A tryptophan on one of the target's strands anchors our view of this site, which also takes in other aromatic rings and several acidic side chains. The target is an SH3 domain-containing protein from Gammaproteobacteria, and the binder is an 88-residue minibinder that meets it with two helices. Every structure and every effect on binding here is a computer prediction, with nothing measured.

Target sequence: MEYKVVKDYQDAPESPIRIVKGERLQLVEESNPEGDWANWILCRGENKEGWVPKQILVIENNEVTVLEDYVANEHNLTVGEILVQEHELNGWIWSKKLGNSEELAWAPLNHLRAV

Starting binder: QSVAIEEARRLYGWLKARRRGLAAALAASGSSSSSSSSLAAELERVRRQANSARNLLRRFQIRGFSEEEMARMLRQFIEENGLEEFLQ

Here is the predicted structure of the unmutated complex.
Amino acid sequence: MEYKVVKDYQDAPESPIRIVKGERLQLVEESNPEGDWANWILCRGENKEGWVPKQILVIENNEVTVLEDYVANEHNLTVGEILVQEHELNGWIWSKKLGNSEELAWAPLNHLRAV
Amino acid sequence: QSVAIEEARRLYGWLKARRRGLAAALAASGSSSSSSSSLAAELERVRRQANSARNLLRRFQIRGFSEEEMARMLRQFIEENGLEEFLQ
């Protein structure tokens, strides 16, 4: 599936959280369970912190255990770029830019239009 | 459009520019010197600040805070990190 960028996006993190299956982290905060941003957990570990999809976590009290490897890297997007989707989660696509890059990263669907 | 979210985005962008400037200055300093050691320490501090600012921006987008709450939280972040220059 291909998408065209229709709105610039420059919020990509420079130090995205990287976690691996079996890792344990502190649960710092949950997203609002109502509305468009449900199912996110702010996780903190040694020298790392970031929002992680709840679907890949087991939550026990103040801790989470990671169910699968996850990297929170995102594309910065310029209007007119084309993305090729591998899969979707929580309104984001794990994708690569069409062209000379093989880098996979998250892109927000609300900045994209299917083509 | 949230005023607070746009201001948080502007702060994140400002910190990214500072980090890039420090990285360039460190690279230009070449061999080791006391300046290189100081630049490296400052670069790491600003990198952590930029990461925290980005997490705050995402928190604003995800949690559904009011404009007043976000403005207060942003002001507190600026004060706690000594980033009042951004407000100039």
């Amino acid at each position: 599936m291909e998408y065209k960028v229709v709105k610039d996006y420059q919020d990509a993190p420079e130090s995205p959280i990287r976690i691996v299956k079996g890792e344990r982290l502190q649960l710092v905060e949950e997203s609002n369970p109502e509305g468009d941003w449900a199912n996110w957990i702010l996780c903190r570990g040694e020298n790392k912190e970031g929002w992680v999809p709840k679907q890949i976590l087991v939550i026990e009290n103040n801790e989470v255990t990671v169910l699968e490897d996850y990297v929170a890297n995102e594309h910065n997007l310029t209007v007119g770029e084309i993305l090729v989707q591998e899969h979707e989660l929580n309104g984001w696509i794990w994708s690569k830019k069409l062209g000379n890059s093989e880098e996979l990263a998250w892109a927000p669907l609300n900045h994209l239009r299917a083509v | 459009q949230s005023v607070a979210i746009e201001e948080a985005r502007r702060l994140y962008g400002w910190l990214k520019a500072r980090r890039r400037g420090l990285a360039a200055a460190l690279a230009a300093s070449g061999s080791s010197s006391s300046s290189s050691s100081s630049l490296a320490a400052e670069l790491e501090r600003v990198r952590r600040q930029a990461n925290s600012a980005r997490n705050l921006l995402r928190r604003f987008q995800i949690r559904g805070f009011s404009e007043e709450e976000m403005a207060r939280m942003l002001r507190q972040f600026i004060e706690e990190n000594g980033l009042e220059e951004f407000l100039q």

Each design mutates the current lead, the best binder so far.

We begin with Arg54 to Tyr and Leu57 to Trp, in the binder's second helix. Arg54 touches target Pro13, bonds to the Asp11 backbone and pairs with Glu74, while Leu57 rests on target Asp11. Is predicted binding preserved?

Result: Preserved and improved, making this the current lead. Tyr54 keeps target Pro13 and hydrogen-bonds to Glu74, and Trp57 stays on target Asp11. The rings may cover this surface better, though neither can be credited alone.

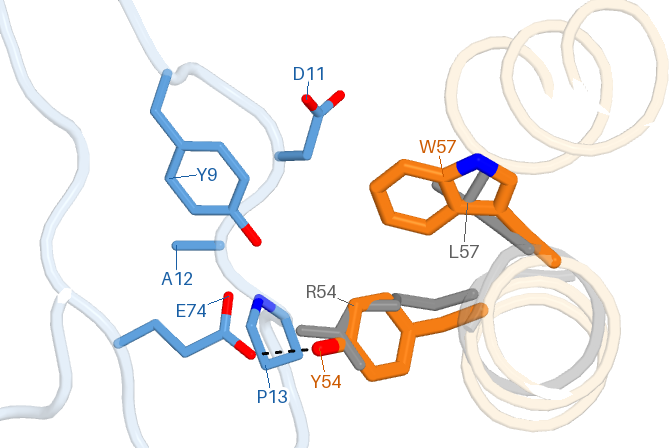
Arg54 to Tyr and Leu57 to Trp near target Asp11, Pro13 and Glu74, with old side chains gray, new ones orange and target residues blue. Throughout, dashed lines are the polar contacts of just the one model drawn; some don't hold up in repeat predictions, and the text doesn't count them.

Binder Asn55 touches target Leu42 and hydrogen-bonds to Trp51 and the Glu49 backbone. What is your view: does Asn55 to Ile make the binder stick better?

Result: Yes, predicted binding improves, and Ile55 is carried forward. It gives up the bond to target Glu49 and lies against that residue and Leu42. This strand surface probably suits a branched, nonpolar side chain better than an amide.

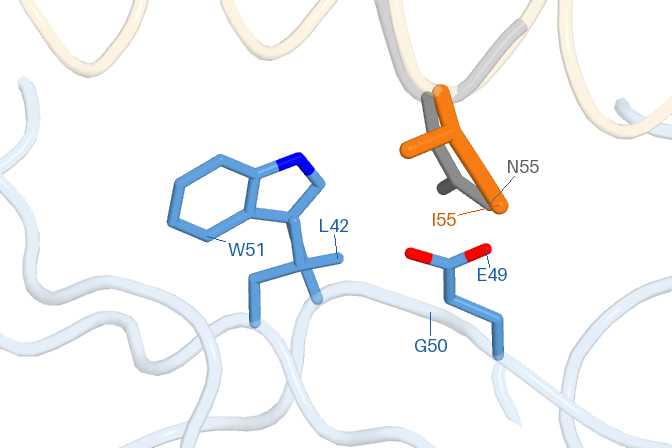
Asn55 to Ile beside target Leu42, Glu49, Gly50 and Trp51.

Binder Tyr54 meets target Pro13 and Glu74, while binder Arg58 bonds to target Tyr9 and leans on Trp37 and Trp92. A quick check on Tyr54 to Arg with Arg58 to Pro: gain, loss, or wash?

Result: A large predicted loss, so the lead stands. The binder can no longer be placed reliably. Proline lacks the backbone hydrogen a helix needs, making it the likelier culprit.

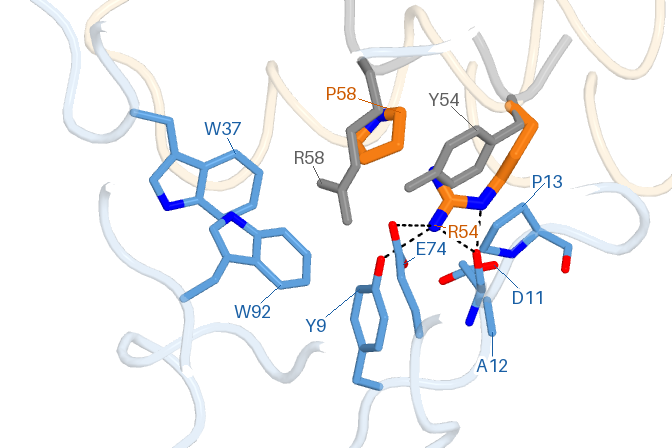
Tyr54 to Arg and Arg58 to Pro, with target Tyr9, Pro13, Trp37, Glu74 and Trp92.

Gly13, in the binder's first helix, has no steady partner, and Arg63, in the loop after its second, pairs with target Glu29. Assume Gly13 to Gln and Arg63 to Gln are introduced. Is binding predicted to drop?

Result: No, it is predicted to rise, and both join the lead. Gln13 bonds to target Asp11 and the Gln10 backbone. Gln63 touches target Ser31 and bonds to Glu29 and the backbones of Glu30 and Asn32. Amides both donate and accept hydrogen bonds, which may outweigh the lost salt bridge.

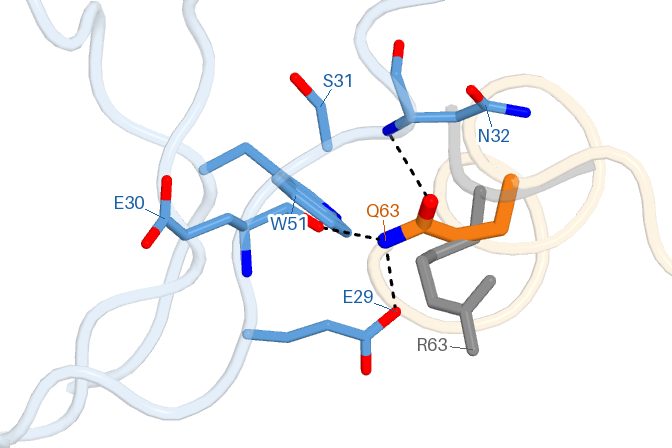
Arg63 to Gln beside target Glu29, Glu30, Ser31 and Asn32.

Now take Tyr12 to His, Ala17 to Arg, Arg19 to Tyr and Ile62 to Met. Tyr12 bonds to the target backbone at Asp11 and Ala12, Ala17 has no steady partner, Arg19 pairs with target Glu14, and Ile62 touches target Ser31, Trp37 and Trp51. Would this design bind more weakly than the current lead, or more strongly?

Result: More strongly, by prediction, and all four are kept. His12 rests on target Asp11, Tyr19 rests on target Glu14, and binder Arg17 stays unengaged. Met62 adds target Trp40 and a backbone bond to Asn32. Flexible methionine may fit well among the tryptophans, but its share cannot be separated.

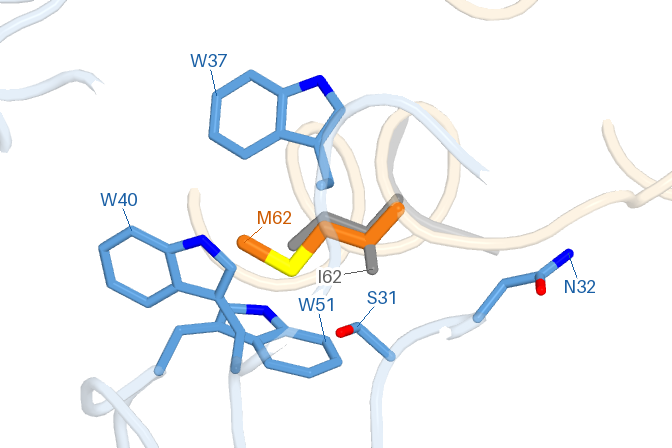
Ile62 to Met among target Asn32, Trp37, Trp40 and Trp51.

Binder Ile55 now covers target Leu42, Glu49 and Gly50, while its neighbor Tyr54 lies against target Pro13 and Glu74. Is binding preserved with Tyr54 to Lys and Ile55 to Leu?

Result: No, predicted binding is reduced, and neither is kept. Lys54 pairs with target Glu74 and bonds to Tyr9 and the Asp11 backbone, but Leu55 loses target Leu42. Leucine is about as greasy as isoleucine, so shape may be what matters.

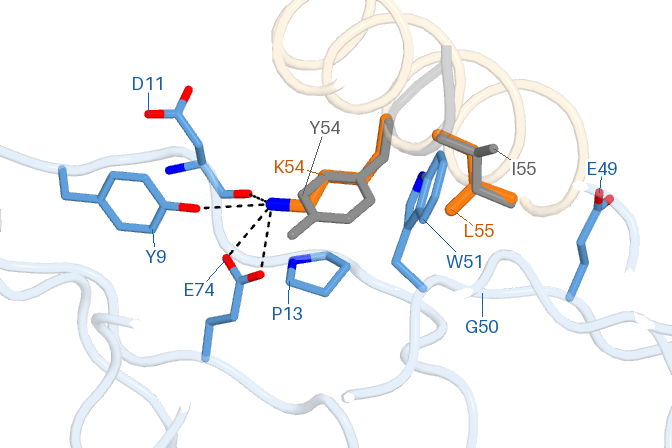
Tyr54 to Lys and Ile55 to Leu near target Tyr9, Glu49, Gly50 and Glu74.

Binder Asn51 touches target Ser15 and bonds to the Glu49 backbone, and binder Gln63 engages target Glu29 through Asn32. Would you expect Asn51 to Ser with Gln63 to Tyr to make the binder stick better?

Result: No, predicted binding worsens, and the lead stays. Ser51 only grazes target Ser15, and Tyr63 rests on target Glu29 without glutamine's hydrogen bonds. Losing the bonds of both amides plausibly explains the decline.

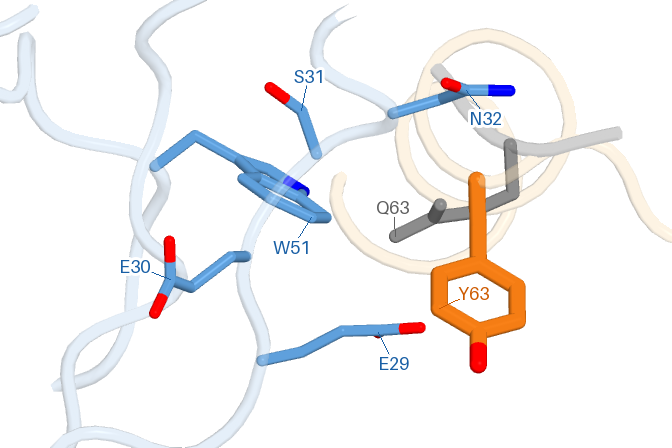
Gln63 to Tyr beside target Glu29, Glu30, Ser31 and Asn32.

Next come Asn51 to His and Ile55 to Ser, replacing binder residues that share target Glu49 and touch target Ser15 and Leu42 respectively. Gain, loss, or wash?

Result: A predicted loss, and both are dropped. His51 bonds to the target backbone at Ser15 and Glu49, but Ser55 merely brushes target Glu49 and Trp51. Serine seems too small and polar to cover this patch.

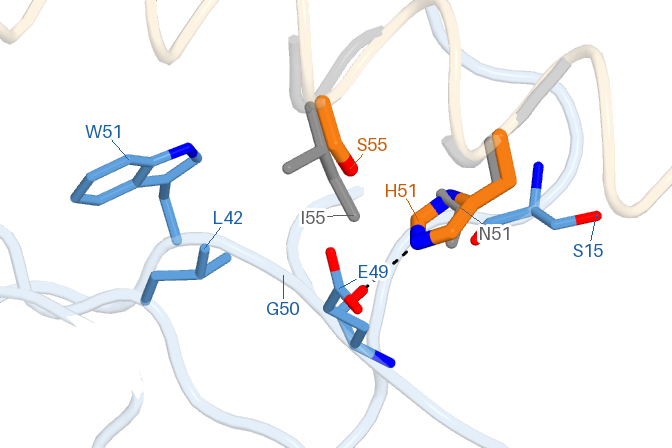
Asn51 to His and Ile55 to Ser near target Ser15, Leu42 and Glu49.

Binder Arg58 bonds to target Tyr9 and lies against Trp37, Trp51 and Trp92. Suppose we introduce Arg58 to Met. Is binding predicted to drop?

Result: No, it is predicted to stay about level, and the lead keeps arginine. Met58 loses the bond to target Tyr9 but retains the tryptophans. A long side chain against those rings apparently matters more than charge.

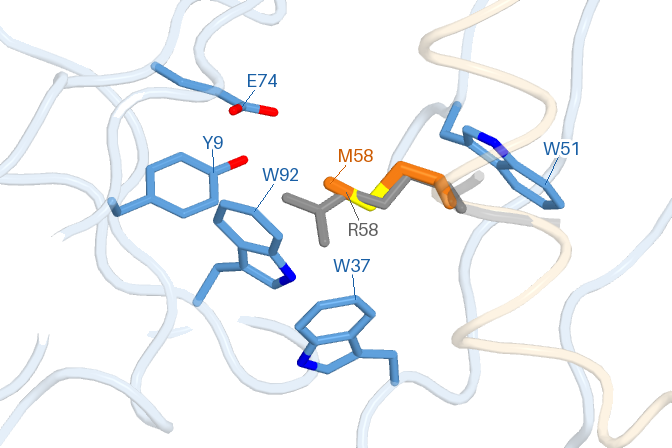
Arg58 to Met among target Tyr9, Trp37, Trp51 and Trp92.

Binder Lys16 touches target Glu14 and bonds to the backbones of Gln10 and Ala12, while binder Ile55 spans target Leu42, Glu49 and Gly50. Would Lys16 to Phe with Ile55 to Met make binding weaker or stronger?

Result: Far weaker, the prediction says, so the lead holds. Phe16 keeps only target Glu14, and Met55 only target Gly50. Lost hydrogen bonds and a poorer fit on the strands could both contribute.

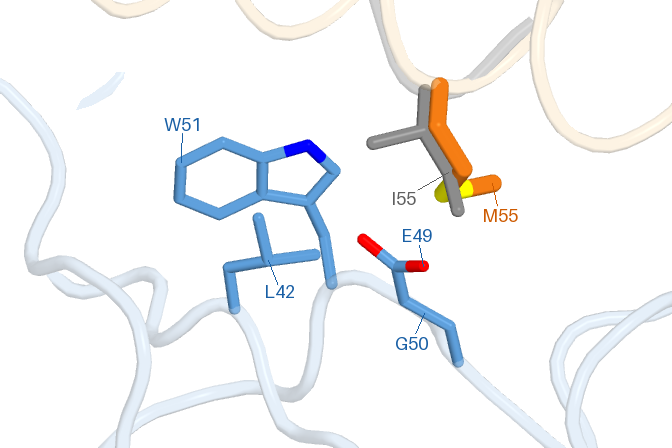
Ile55 to Met beside target Leu42, Glu49, Gly50 and Trp51.

Consider restoring four starting residues: His12 to Tyr, Tyr54 to Arg, Trp57 to Leu and Gln63 to Arg. His12 and Trp57 touch target Asp11, Tyr54 meets target Pro13 and Glu74, and Gln63 engages target Glu29 through Asn32. Is binding preserved?

Result: No, computed binding is reduced, and the lead is unchanged. Tyr12 and Leu57 still touch target Asp11, while Arg54 and Arg63 form salt bridges to target Glu74 and Glu29. The bonds to the target backbone at Glu30 and Asn32 disappear, and added charge may not compensate.

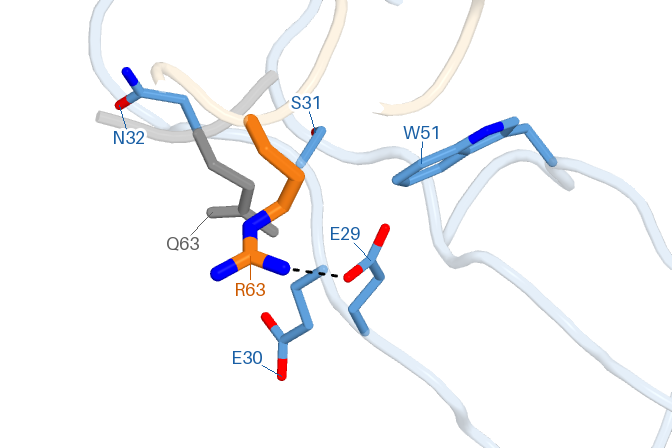
Gln63 to Arg near target Glu29, Glu30, Asn32 and Trp51.

Along the binder's second helix, Tyr54 meets target Glu74, Ile55 covers target Leu42, Arg59 pairs with target Glu29, and Gln61 touches target Trp37. Try Tyr54 to Asp, Ile55 to Pro, Arg59 to Asn and Gln61 to Ile: gain, loss, or wash?

Result: A large predicted loss, and nothing is kept. No dependable arrangement of the complex emerges. Proline may distort the helix, and aspartate may be repelled by this acidic surface.

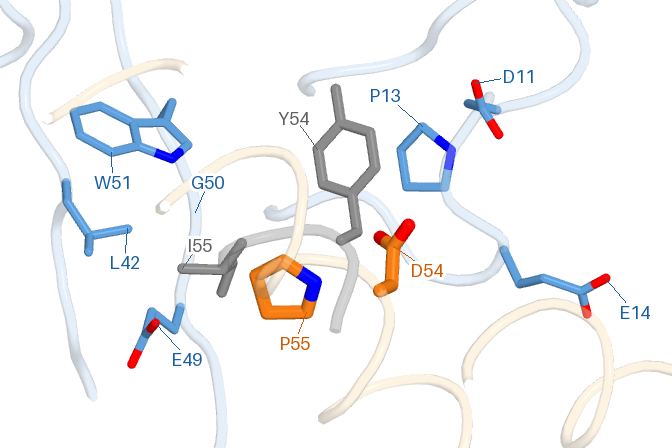
Tyr54 to Asp and Ile55 to Pro, with target Asp11, Pro13, Leu42 and Glu49.

Binder Gln13 bonds to target Gln10 and Asp11, and binder Ile55 sits over target Leu42, Glu49 and Gly50. Another quick check, on Gln13 to Trp with Ile55 to His: gain, loss, or wash?

Result: A large loss in predicted binding, leaving the lead in place. Trp13 retains glutamine's bonds, whereas His55 bonds to the target's Glu49 backbone but loses Leu42. Suspicion falls on the polar histidine, although tryptophan's bulk could also cost something.

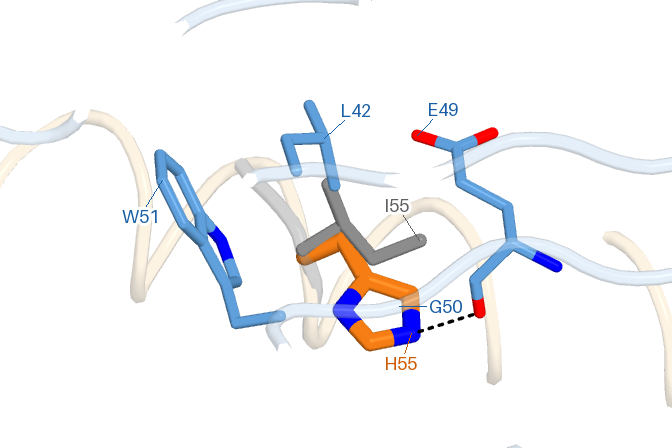
Ile55 to His beside target Leu42, Glu49, Gly50 and Trp51.

Binder Met62 nestles against target Ser31, Trp37, Trp40 and Trp51, while binder Ile55 covers the target's Leu42 patch. Assume Ile55 to Leu and Met62 to Arg are made together. Is binding predicted to drop?

Result: Yes, it is predicted to drop, and neither is adopted. Leu55 touches only target Glu49, and Arg62 keeps the tryptophans but loses target Ser31. Leucine again misses target Leu42, suggesting that isoleucine's branch near the backbone fits better.

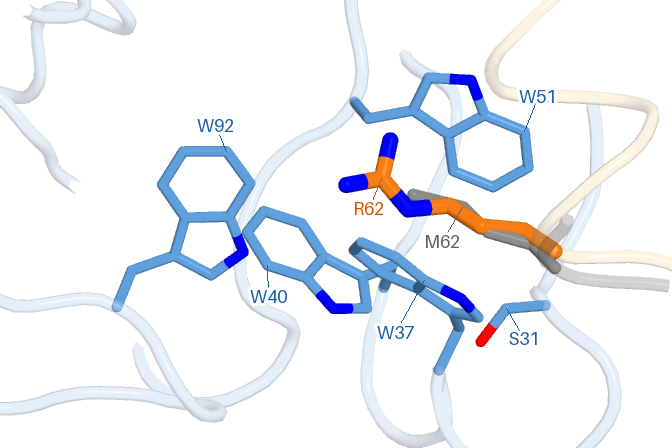
Met62 to Arg among target Ser31, Trp37, Trp40 and Trp51.

Ala27, in the binder's first helix, makes no lasting contact, and binder Trp57 rests on target Asp11. Would Ala27 to Glu with Trp57 to Leu bind more weakly than the current lead, or more strongly?

Result: Probably neither, as the predictions are roughly equal, and the lead remains. Glu27 finds no partner, and Leu57 still touches target Asp11. The large ring appears dispensable in this setting.

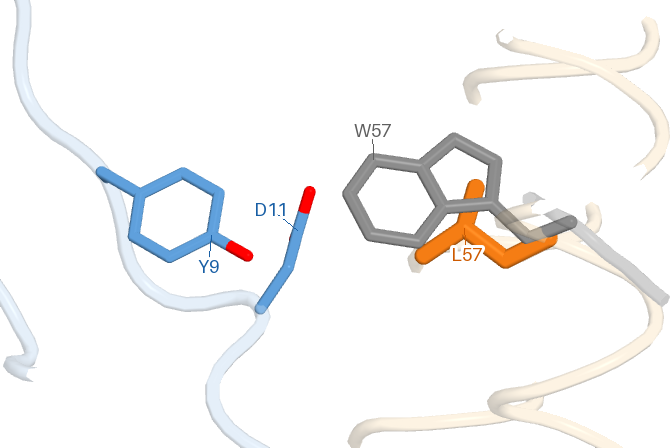
Trp57 to Leu beside target Tyr9 and Asp11.

Binder Tyr54 lies against target Pro13 and hydrogen-bonds to Glu74. Is binding preserved with Tyr54 to Arg alone?

Result: Yes, predicted binding is essentially preserved, though the lead keeps tyrosine. Arg54 touches target Pro13, pairs with Glu74, and bonds to Tyr9 and the Asp11 backbone. Either side chain seems to serve, which points to binder Pro58 as the cause of the earlier collapse.

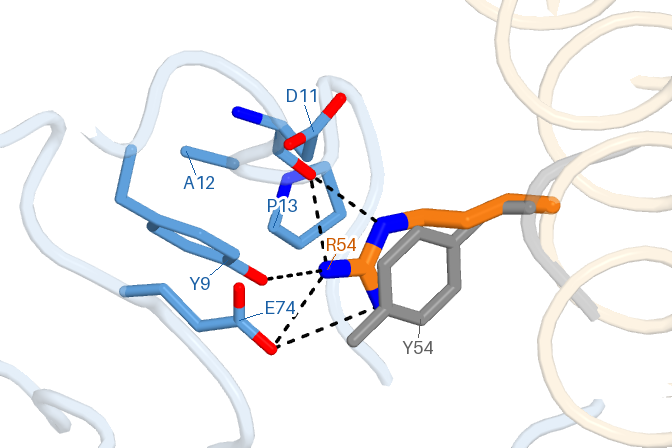
Tyr54 to Arg near target Tyr9, Asp11, Pro13 and Glu74.

Now combine Tyr54 to Arg, Ile55 to Asn, Trp57 to Leu and Gln63 to Arg. The outgoing residues meet the target around Glu74, Leu42, Asp11 and Glu29 respectively. In your view, does this make the binder stick better?

Result: No, predicted binding is far worse, and the lead stands. Arg54 and Arg63 make salt bridges and Leu57 keeps target Asp11, but Asn55 misses target Leu42 and Arg63 lacks glutamine's bonds to the target backbone. Since the mutations at 54 and 57 are tolerated separately, those at 55 and 63 are the likelier causes.

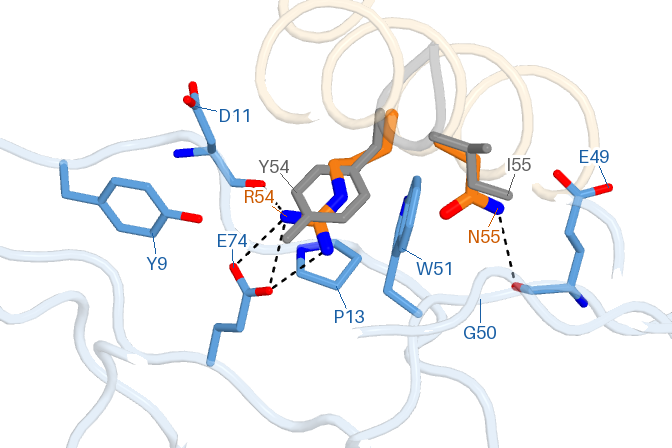
Tyr54 to Arg and Ile55 to Asn near target Pro13, Glu49, Gly50 and Glu74.

Binder Lys16 bonds to the target backbone at Gln10 and Ala12, and Arg47, in the binder's second helix, bonds to target Ser15. Lys16 to Gln with Arg47 to Tyr: gain, loss, or wash?

Result: A predicted wash, and neither is kept. Gln16 bonds to the target backbone at Ala12 and Glu14, and Tyr47 leans on target Ser15. Neither positive charge looks essential when other contacts replace the old ones.

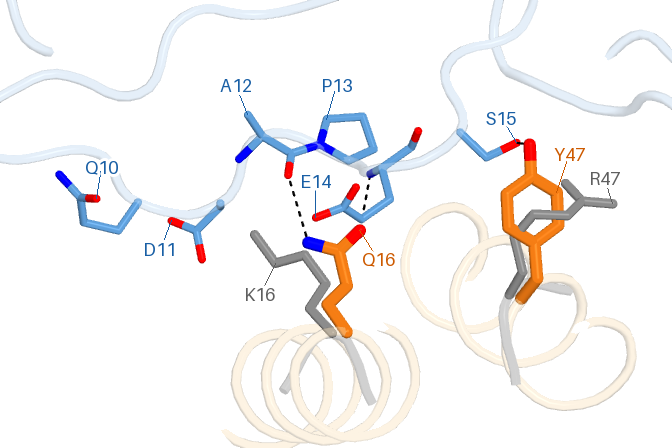
Lys16 to Gln and Arg47 to Tyr along target Gln10 through Ser15.

The best design overall is the fifth, predicted to bind far better than the start. It carries Tyr12 to His, Gly13 to Gln, Ala17 to Arg, Arg19 to Tyr, Arg54 to Tyr, Asn55 to Ile, Leu57 to Trp, Ile62 to Met and Arg63 to Gln.

Final binder: QSVAIEEARRLHQWLKRRYRGLAAALAASGSSSSSSSSLAAELERVRRQANSAYILWRRFQMQGFSEEEMARMLRQFIEENGLEEFLQ

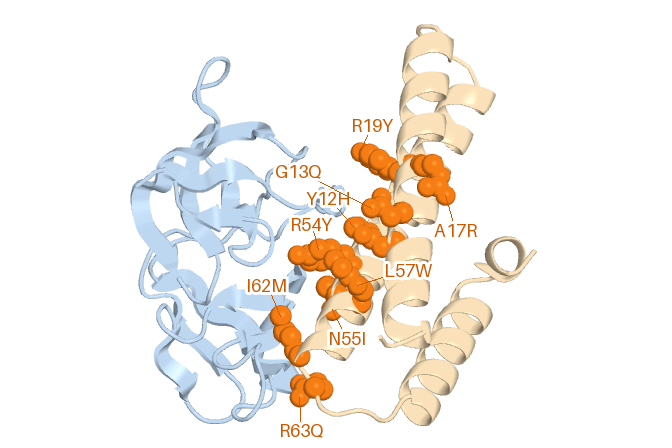
The final complex, with the target pale blue, the binder pale orange and side chains that differ from the start as orange spheres.

So what does this target want? The predictions most clearly favor isoleucine at binder position 55, against target Leu42, Glu49 and Gly50. It helps on its own, and every design replacing it fares worse, although each also carries other mutations. They favor long side chains against the target's tryptophans, arginine or methionine at binder position 58 and, less certainly, methionine at 62. Glutamines at binder positions 13 and 63, bonding to the target backbone, are favored too, on evidence from combined mutations.

There is more freedom at binder position 54, which accepts tyrosine or arginine, and at 57, which accepts tryptophan or leucine. Position 16 tolerates lysine or glutamine, both able to bond to the target's loop. The predictions argue against proline in the binder's second helix, and against trading close fit or backbone hydrogen bonds for extra positive charge, however acidic the target looks.